Designing a minibinder against a Paenibacillus DNA-entry nuclease

The surface the binder covers is a short helix of the target and the loops around it, a mix of aromatic, aliphatic and charged side chains. The target is a DNA-entry nuclease, or possibly one domain of it, from an unclassified Paenibacillus. The binder is a helical protein of 83 residues.

Target sequence: MPAVEEAPIEYDKWGRMKYHPDYHFNHKKPYSLKECAYIVQNYRRGDVKNLAFLVGRTEHCLRSKVDYFRKTGKFDQLMKMDIGDWEPIEYEIS

Starting binder: SMSFEELLEKLYDAAEEFVEKGSTDEEKREELIKMAEELAEMSKIMKQLARYLKVVAKLFERGESKPAFFIVRHIYEKVKKKQ

Here is the predicted structure of the unmutated complex.
Amino acid sequence: MPAVEEAPIEYDKWGRMKYHPDYHFNHKKPYSLKECAYIVQNYRRGDVKNLAFLVGRTEHCLRSKVDYFRKTGKFDQLMKMDIGDWEPIEYEIS
Amino acid sequence: SMSFEELLEKLYDAAEEFVEKGSTDEEKREELIKMAEELAEMSKIMKQLARYLKVVAKLFERGESKPAFFIVRHIYEKVKKKQ
């Protein structure tokens, strides 16, 4: 069976992958409170690319979301939130 | 969590019992509904795993081994510890 040509992967001016349906399968889906806390609690310099792929969202969206939490004073609250053992694989179940 | 094979065995046994006995009492119907709910939950997990497998395969294909291993390790360790 011949290979289907995939959509091209595009990068922004910082070299971050732009939205691509094969990678960012949670794009434009709402952020739950548990997901927000998970992102903040696992947000590390040098690892944002990895976290972005794990949560199925673009790195740009993650960085923007965390910046918003810092500017609105929600970062510390989310960092301390008890989300048990919730993980991104559970997103569509909860 | 219940494995897919274990769930299928339970479903087969229940179906076989209904054929043999013709029983349709409420307790048996409730059991079937519970099994359907468990299957639906497993389906959501399997759909997510399939999405992750596709992403990991594409990341390896592009030489992005660090994010690919990050995903694999994180998921496997979580699932293995839950067993």
């Amino acid at each position: 069976m011949p290979a289907v040509e995939e959509a091209p992967i595009e990068y922004d001016k910082w070299g971050r992958m732009k939205y691509h349906p094969d990678y960012h399968f949670n794009h434009k889906k709402p952020y739950s409170l548990k997901e927000c806390a998970y992102i903040v609690q696992n947000y590390r310099r040098g690892d944002v690319k990895n976290l972005a792929f794990l949560v199925g969202r673009t790195e740009h969206c993650l960085r923007s979301k965390v910046d918003y939490f810092r500017k609105t004073g929600k970062f510390d609250q989310l960092m301390k939130m008890d989300i048990g053992d919730w993980e991104p694989i559970e997103y569509e179940i909860s | 969590s219940m494995s897919f094979e274990e769930l299928l065995e339970k479903l087969y046994d229940a179906a076989e019992e209904f054929v043999e006995k013709g029983s349709t009492d409420e307790e048996k119907r409730e059991e079937l509904i519970k099994m359907a709910e468990e299957l639906a939950e497993m389906s959501k997990i399997m759909k997510q795993l399939a999405r992750y497998l596709k992403v990991v395969a594409k990341l390896f294909e592009r030489g992005e081994s660090k994010p690919a291993f990050f995903i694999v390790r994180h998921i496997y360790e979580k699932v293995k510890k839950k067993q």

All structures and binding effects here are computed, and none is measured at the bench. Each design makes one or more swaps in the baseline, the best binder so far, and is compared with it.

1. What does Met46 to Gln do in a binder loop with no steady target contact? Predicted binding is essentially unchanged. The glutamine packs against target Glu92 and hydrogen-bonds to its backbone, but an exposed bond may gain little over one to water. The starting binder remains the baseline.

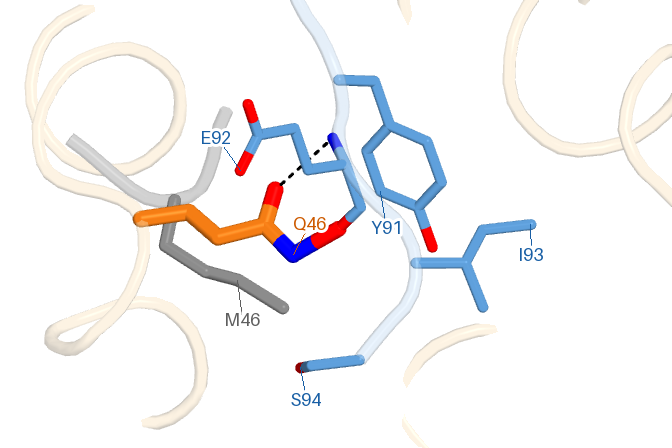
Met46 to Gln near target Tyr91, Glu92 and Ile93, with the old side chain in gray, the new one in orange and target residues in blue. Dashes in these pictures mark polar contacts in a single prediction; only those that persist from model to model count as bonds in the text.

2. How does Phe70 to Tyr fare in helix 4, where the ring rests on target Asn50 and Leu54? Again, predicted binding stays about level. Tyrosine touches the same residues, so the added hydroxyl seems to matter little. The swap is not kept.

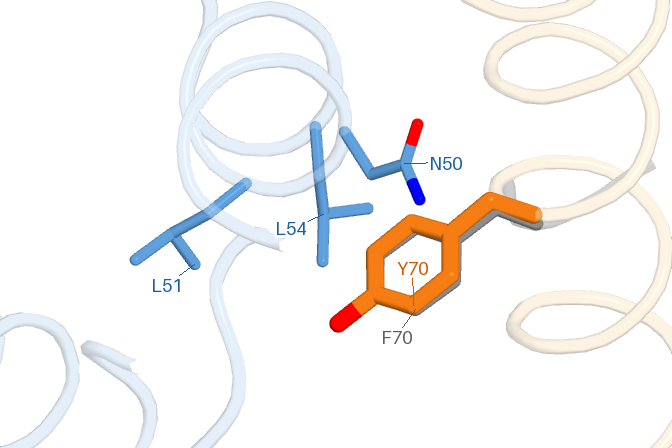
Phe70 to Tyr beside target Asn50, Leu51 and Leu54.

3. What happens when Met46 to Gln, at the free loop position, joins Phe70 to Tyr, over target Asn50 and Leu54? The pair leaves predicted binding much as it was, and the baseline stands. Gln46 now leans on target Tyr91 and Tyr70 keeps the ring's contacts, apparently with no net gain.

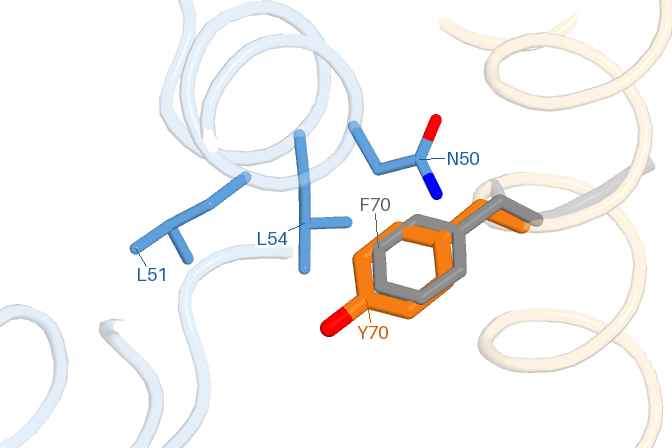
Phe70 to Tyr, one of the paired swaps, with target Asn50, Leu51 and Leu54.

4. What comes of Glu41 to Leu, Arg51 to Leu and Phe70 to Met together? Glu41, in helix 2, has no lasting target contact; Arg51, in helix 3, lies on target Phe25 near the like charge of Lys29; Phe70 covers target Asn50 and Leu54. Predicted binding is reduced, and the swaps are dropped. The binder cannot be placed reliably, so its contacts are unknown and no single swap can be blamed.

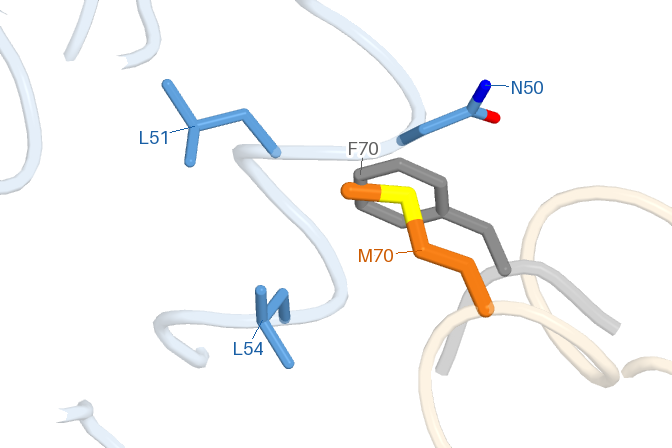
Phe70 to Met next to target Asn50, Leu51 and Leu54.

5. What about Phe70 to Ala alone, replacing the ring on target Asn50 and Leu54 with a methyl group? This design has reduced predicted binding and is set aside. Its placement is also uncertain. Since tyrosine is tolerated, a broad ring probably helps seat the binder on the target helix.

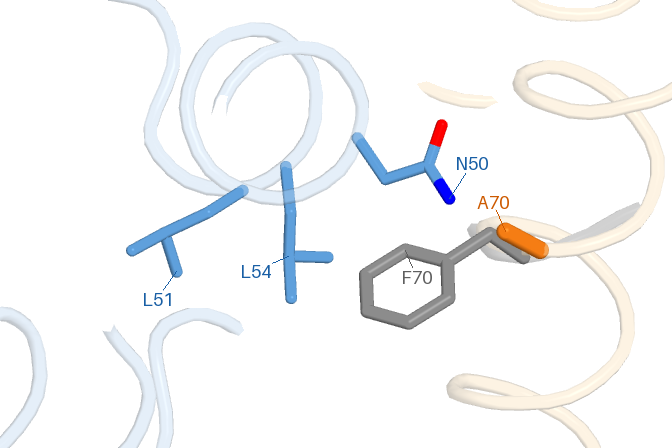
Phe70 to Ala facing target Asn50, Leu51 and Leu54.

6. What if Arg62 to Ile accompanies Met46 to Gln and Phe70 to Tyr? Arg62, in helix 3, touches target Ile9 and hydrogen-bonds to Tyr11; Met46 is free, and Phe70 sits on target Asn50 and Leu54. Predicted binding is improved, and all three swaps enter the baseline. Gln46 and Tyr70 pack as in design 3, while Ile62 gives up the hydrogen bond and contacts target Ile9 and Tyr23. Design 3 lacks only this swap, which points to isoleucine, probably because it suits these hydrophobic neighbors.

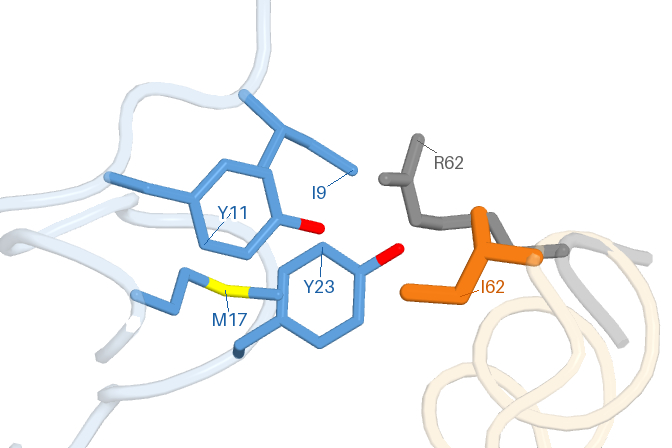
Arg62 to Ile among target Ile9, Tyr11, Met17 and Tyr23.

7. How do Tyr70 to Phe and Lys82 to Ala work together? Tyr70 lies on target Asn50 and Leu54, while Lys82, late in helix 4, touches target Ile93 and hydrogen-bonds to the Tyr91 backbone. The result is improved predicted binding, and both are kept. Phe70 holds the same contacts, and Ala82 still meets Ile93 without the hydrogen bond. The rings were interchangeable earlier, so shedding a flexible, charged lysine may be what helps, though that swap is not tested alone.

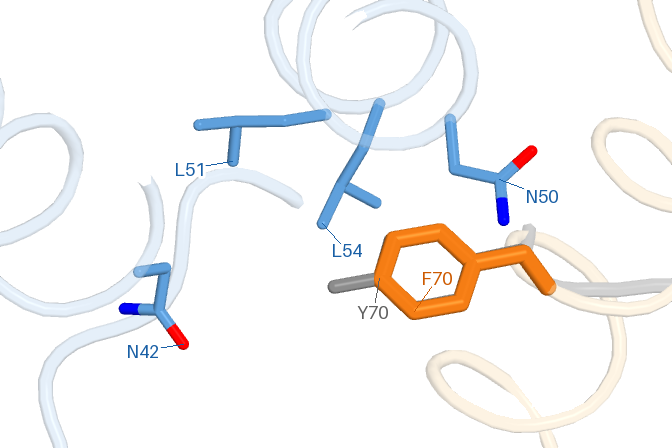
Tyr70 to Phe with target Asn42, Asn50, Leu51 and Leu54.

8. What follows from His74 to Val in helix 4, where histidine hydrogen-bonds to target Tyr38 and touches Leu54? Predicted binding improves, making this the baseline. Valine loses the bond but packs against target Leu54 and Ile89, and binder Lys58 forms a salt bridge with target Glu6. A small nonpolar side chain likely fits well between the leucine and isoleucine.

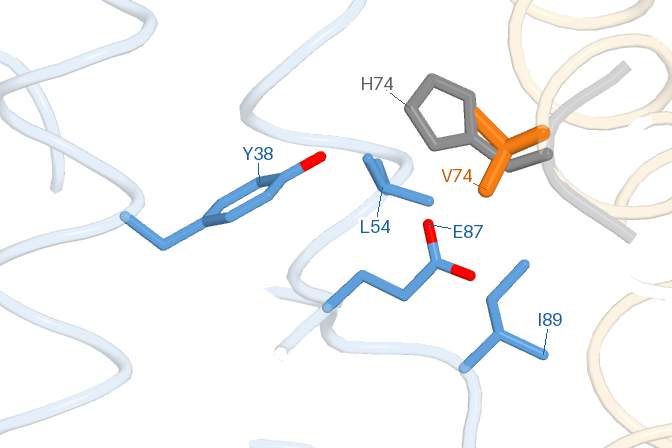
His74 to Val amid target Tyr38, Leu54, Glu87 and Ile89.

9. What is the effect of Tyr52 to Leu in helix 3? The tyrosine packs against target Phe25, Leu54 and Ile89 and hydrogen-bonds to the Leu54 backbone. Predicted binding is greatly reduced, so tyrosine stays. Leucine reaches the same residues but cannot make the bond, and binder Lys78 loses a salt bridge to target Glu87. Hydrophobicity alone seems insufficient here; the ring, its hydroxyl or both are probably needed.

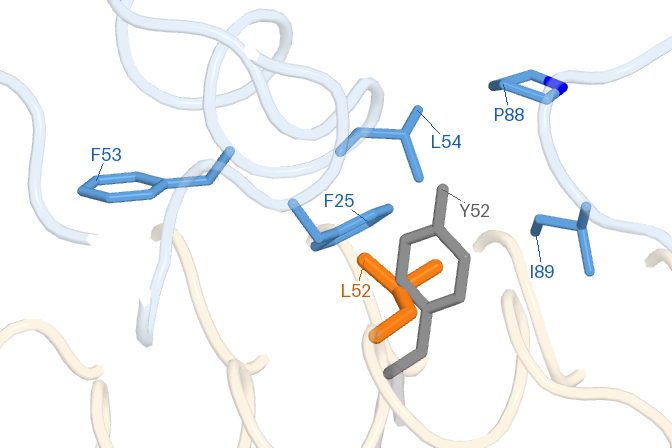
Tyr52 to Leu with target Phe25, Leu54 and Ile89.

10. Does Lys58 to Arg matter in helix 3, where lysine touches target Asp22 and Tyr23 and forms salt bridges with Glu6 and Asp22? Predicted binding hardly moves, and lysine is retained. Arginine keeps the packing and the Asp22 bridge, though not the one to Glu6, suggesting that either positive side chain serves.

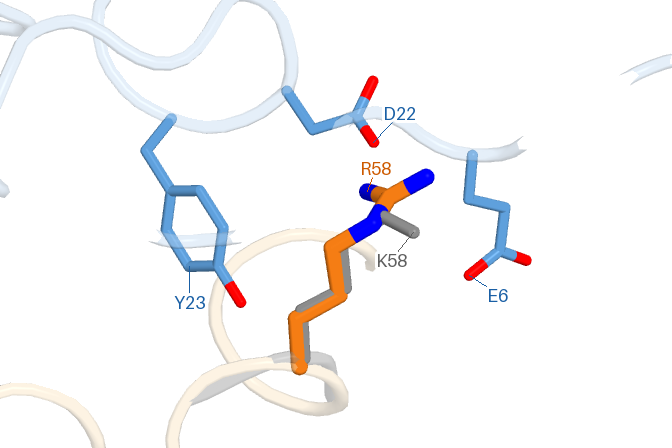
Lys58 to Arg near target Glu6, Asp22 and Tyr23.

11. Where does Lys66 to Ile lead, at a helix 4 position that only grazes target Asn50? It brings improved predicted binding and joins the baseline. Isoleucine is just as peripheral, and binder Pro67 stops touching Asn50, so the contacts do not explain the gain.

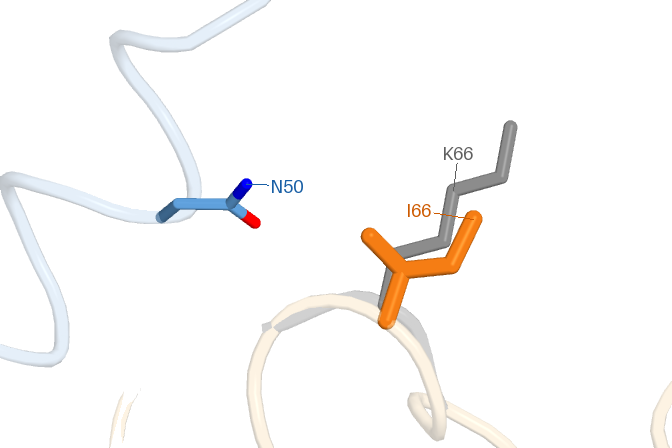
Lys66 to Ile near target Asn50.

12. How does Gln48 to Glu play out in helix 3, where glutamine hydrogen-bonds to the backbone of target Pro88 and Glu90? Predicted binding is reduced, and the baseline holds. Glutamate only brushes this stretch. It lacks the amide that can donate hydrogen bonds to backbone carbonyls, and its charge probably sits poorly in an acidic region.

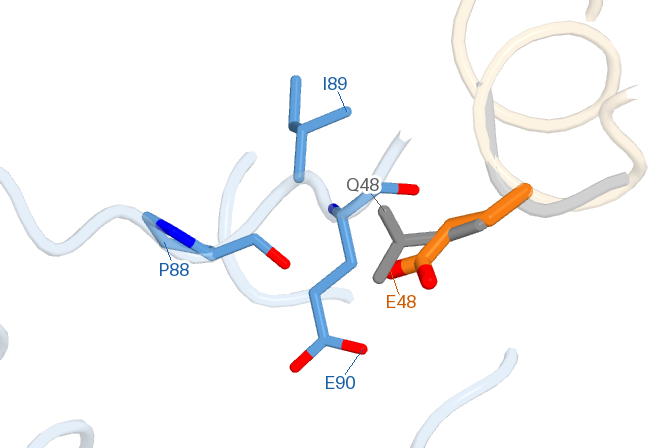
Gln48 to Glu along target Pro88, Ile89 and Glu90.

13. What does Ile75 to Gln do in helix 4, where isoleucine rests on target Ile89? There is a large reduction in predicted binding, so the swap is discarded. Glutamine finds no steady partner, and binder Gln46 and Val79 lose their packing on target Glu92 and Tyr91. The hydrophobic contact may anchor this whole stretch of the target.

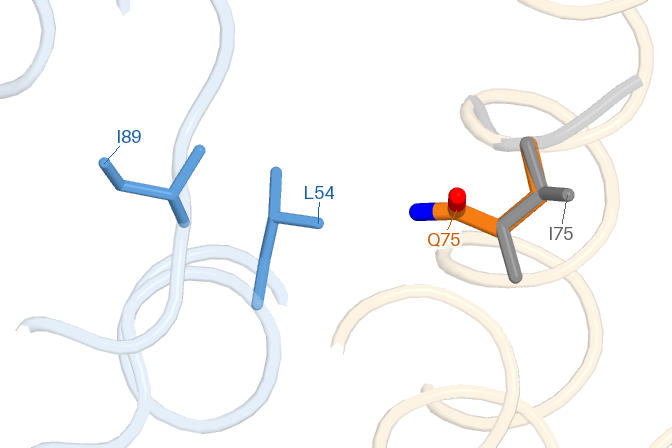
Ile75 to Gln opposite target Leu54 and Ile89.

14. What about Tyr52 to Glu, replacing the ring that meets target Phe25, Leu54 and Ile89 and bonds to the Leu54 backbone? Predicted binding is sharply reduced, and the baseline is unaltered. Glutamate merely skims target Pro88, and binder Gln46 and Leu49 come away from target Glu92 and Tyr91. Like leucine, it lacks both ring and hydroxyl, and it also brings charge to a hydrophobic site.

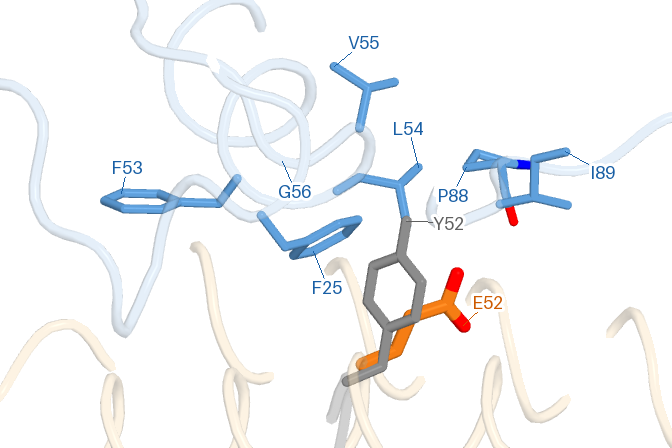
Tyr52 to Glu with target Phe25, Leu54, Pro88 and Ile89.

15. How does Val74 to Glu fare where valine nestles against target Leu54 and Ile89? Predicted binding falls steeply, and valine stays. Glutamate still touches Leu54 but leaves Ile89 and lies close to target Glu87. Lost packing and repulsion between the acids are the likely causes.

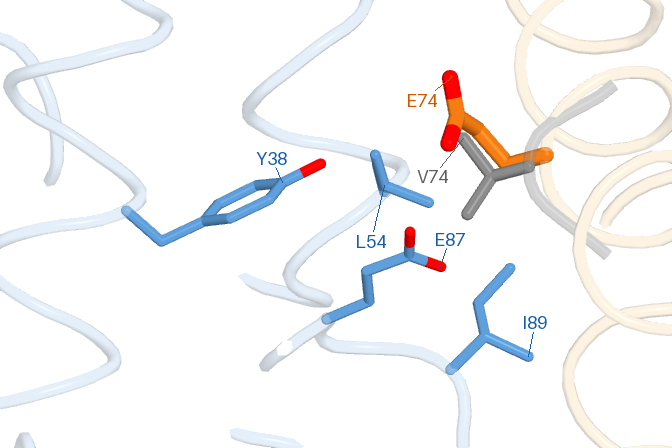
Val74 to Glu near target Leu54, Glu87 and Ile89.

16. What results from Gln48 to Ile, Arg51 to Asp and Tyr52 to Glu? Gln48 bonds to the backbone of target Pro88 and Glu90; Arg51 lies on target Phe25 near Lys29; Tyr52 contacts target Phe25, Leu54 and Ile89. Predicted binding is much reduced, and none is kept. Ile48 scarcely reaches Glu90, Asp51 stays on Phe25, and Glu52 touches Phe25 and Ile89 but loses Leu54. The Tyr52 swap is costly by itself, so the others cannot be judged.

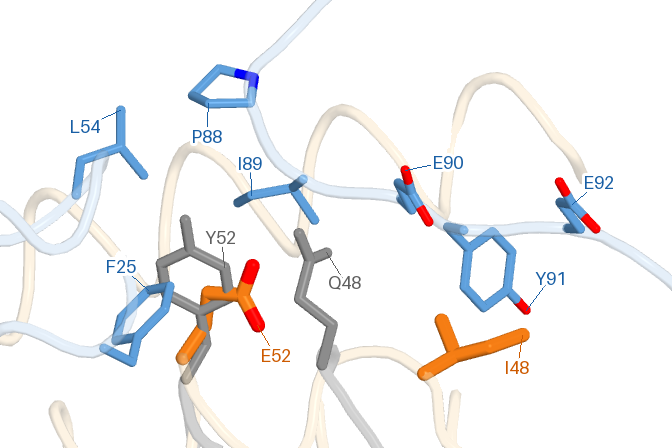
Tyr52 to Glu and Gln48 to Ile with target Phe25, Leu54, Ile89 and Glu90.

17. What happens with Gln46 to Asp, Tyr52 to Glu and Leu59 to Ser? Gln46 bonds to the target Glu92 backbone; Tyr52 meets target Phe25, Leu54 and Ile89; Leu59, in helix 3, packs on target Tyr23 and Phe53. This combination greatly reduces predicted binding and is dropped. Asp46 keeps the Glu92 contacts, Glu52 again loses Leu54, and Ser59 hardly reaches either ring. Lost hydrophobic packing probably contributes, but the Tyr52 swap alone could explain the result.

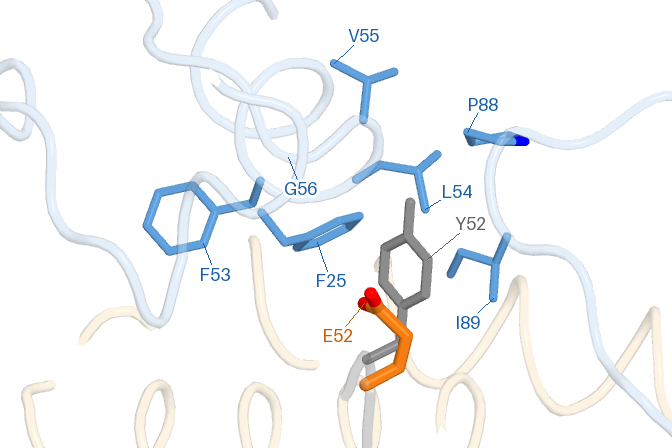
Tyr52 to Glu with target Phe25, Phe53, Leu54 and Ile89.

The best binder is design 11, which carries Met46 to Gln, Arg62 to Ile, Lys66 to Ile, His74 to Val and Lys82 to Ala. Its predicted binding is greatly improved over the start, and its interface is modelled with confidence.

Final binder: SMSFEELLEKLYDAAEEFVEKGSTDEEKREELIKMAEELAEMSKIQKQLARYLKVVAKLFEIGESIPAFFIVRVIYEKVKKAQ

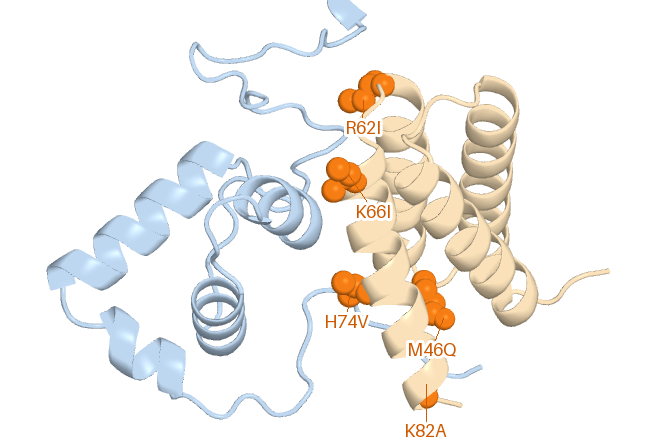
The final complex, with the target in pale blue, the binder in pale orange and side chains that differ from the start as orange spheres.

The predictions favor a binder that covers the target's hydrophobic patch of Phe25, Leu54 and Ile89. On the binder, that means tyrosine at 52 for packing and a backbone hydrogen bond, an aromatic ring at 70, and nonpolar side chains such as Val74 and Ile75. Binder Val55, Leu59 and Ile71 extend the modelled packing over target Tyr23 and Phe53, though none is swapped alone.

At the edges, the predictions favor isoleucine at binder position 62, against target Ile9 and Tyr23, and glutamine at 48, facing the target backbone. Lysine and arginine serve equally at 58, beside target Asp22. Ile66 is favored for reasons that remain unclear, and Ala82 is supported only as part of a pair. The swaps to avoid are those that remove the ring at binder position 52 or 70, make 75 polar, or put an acid at 48, 52 or 74.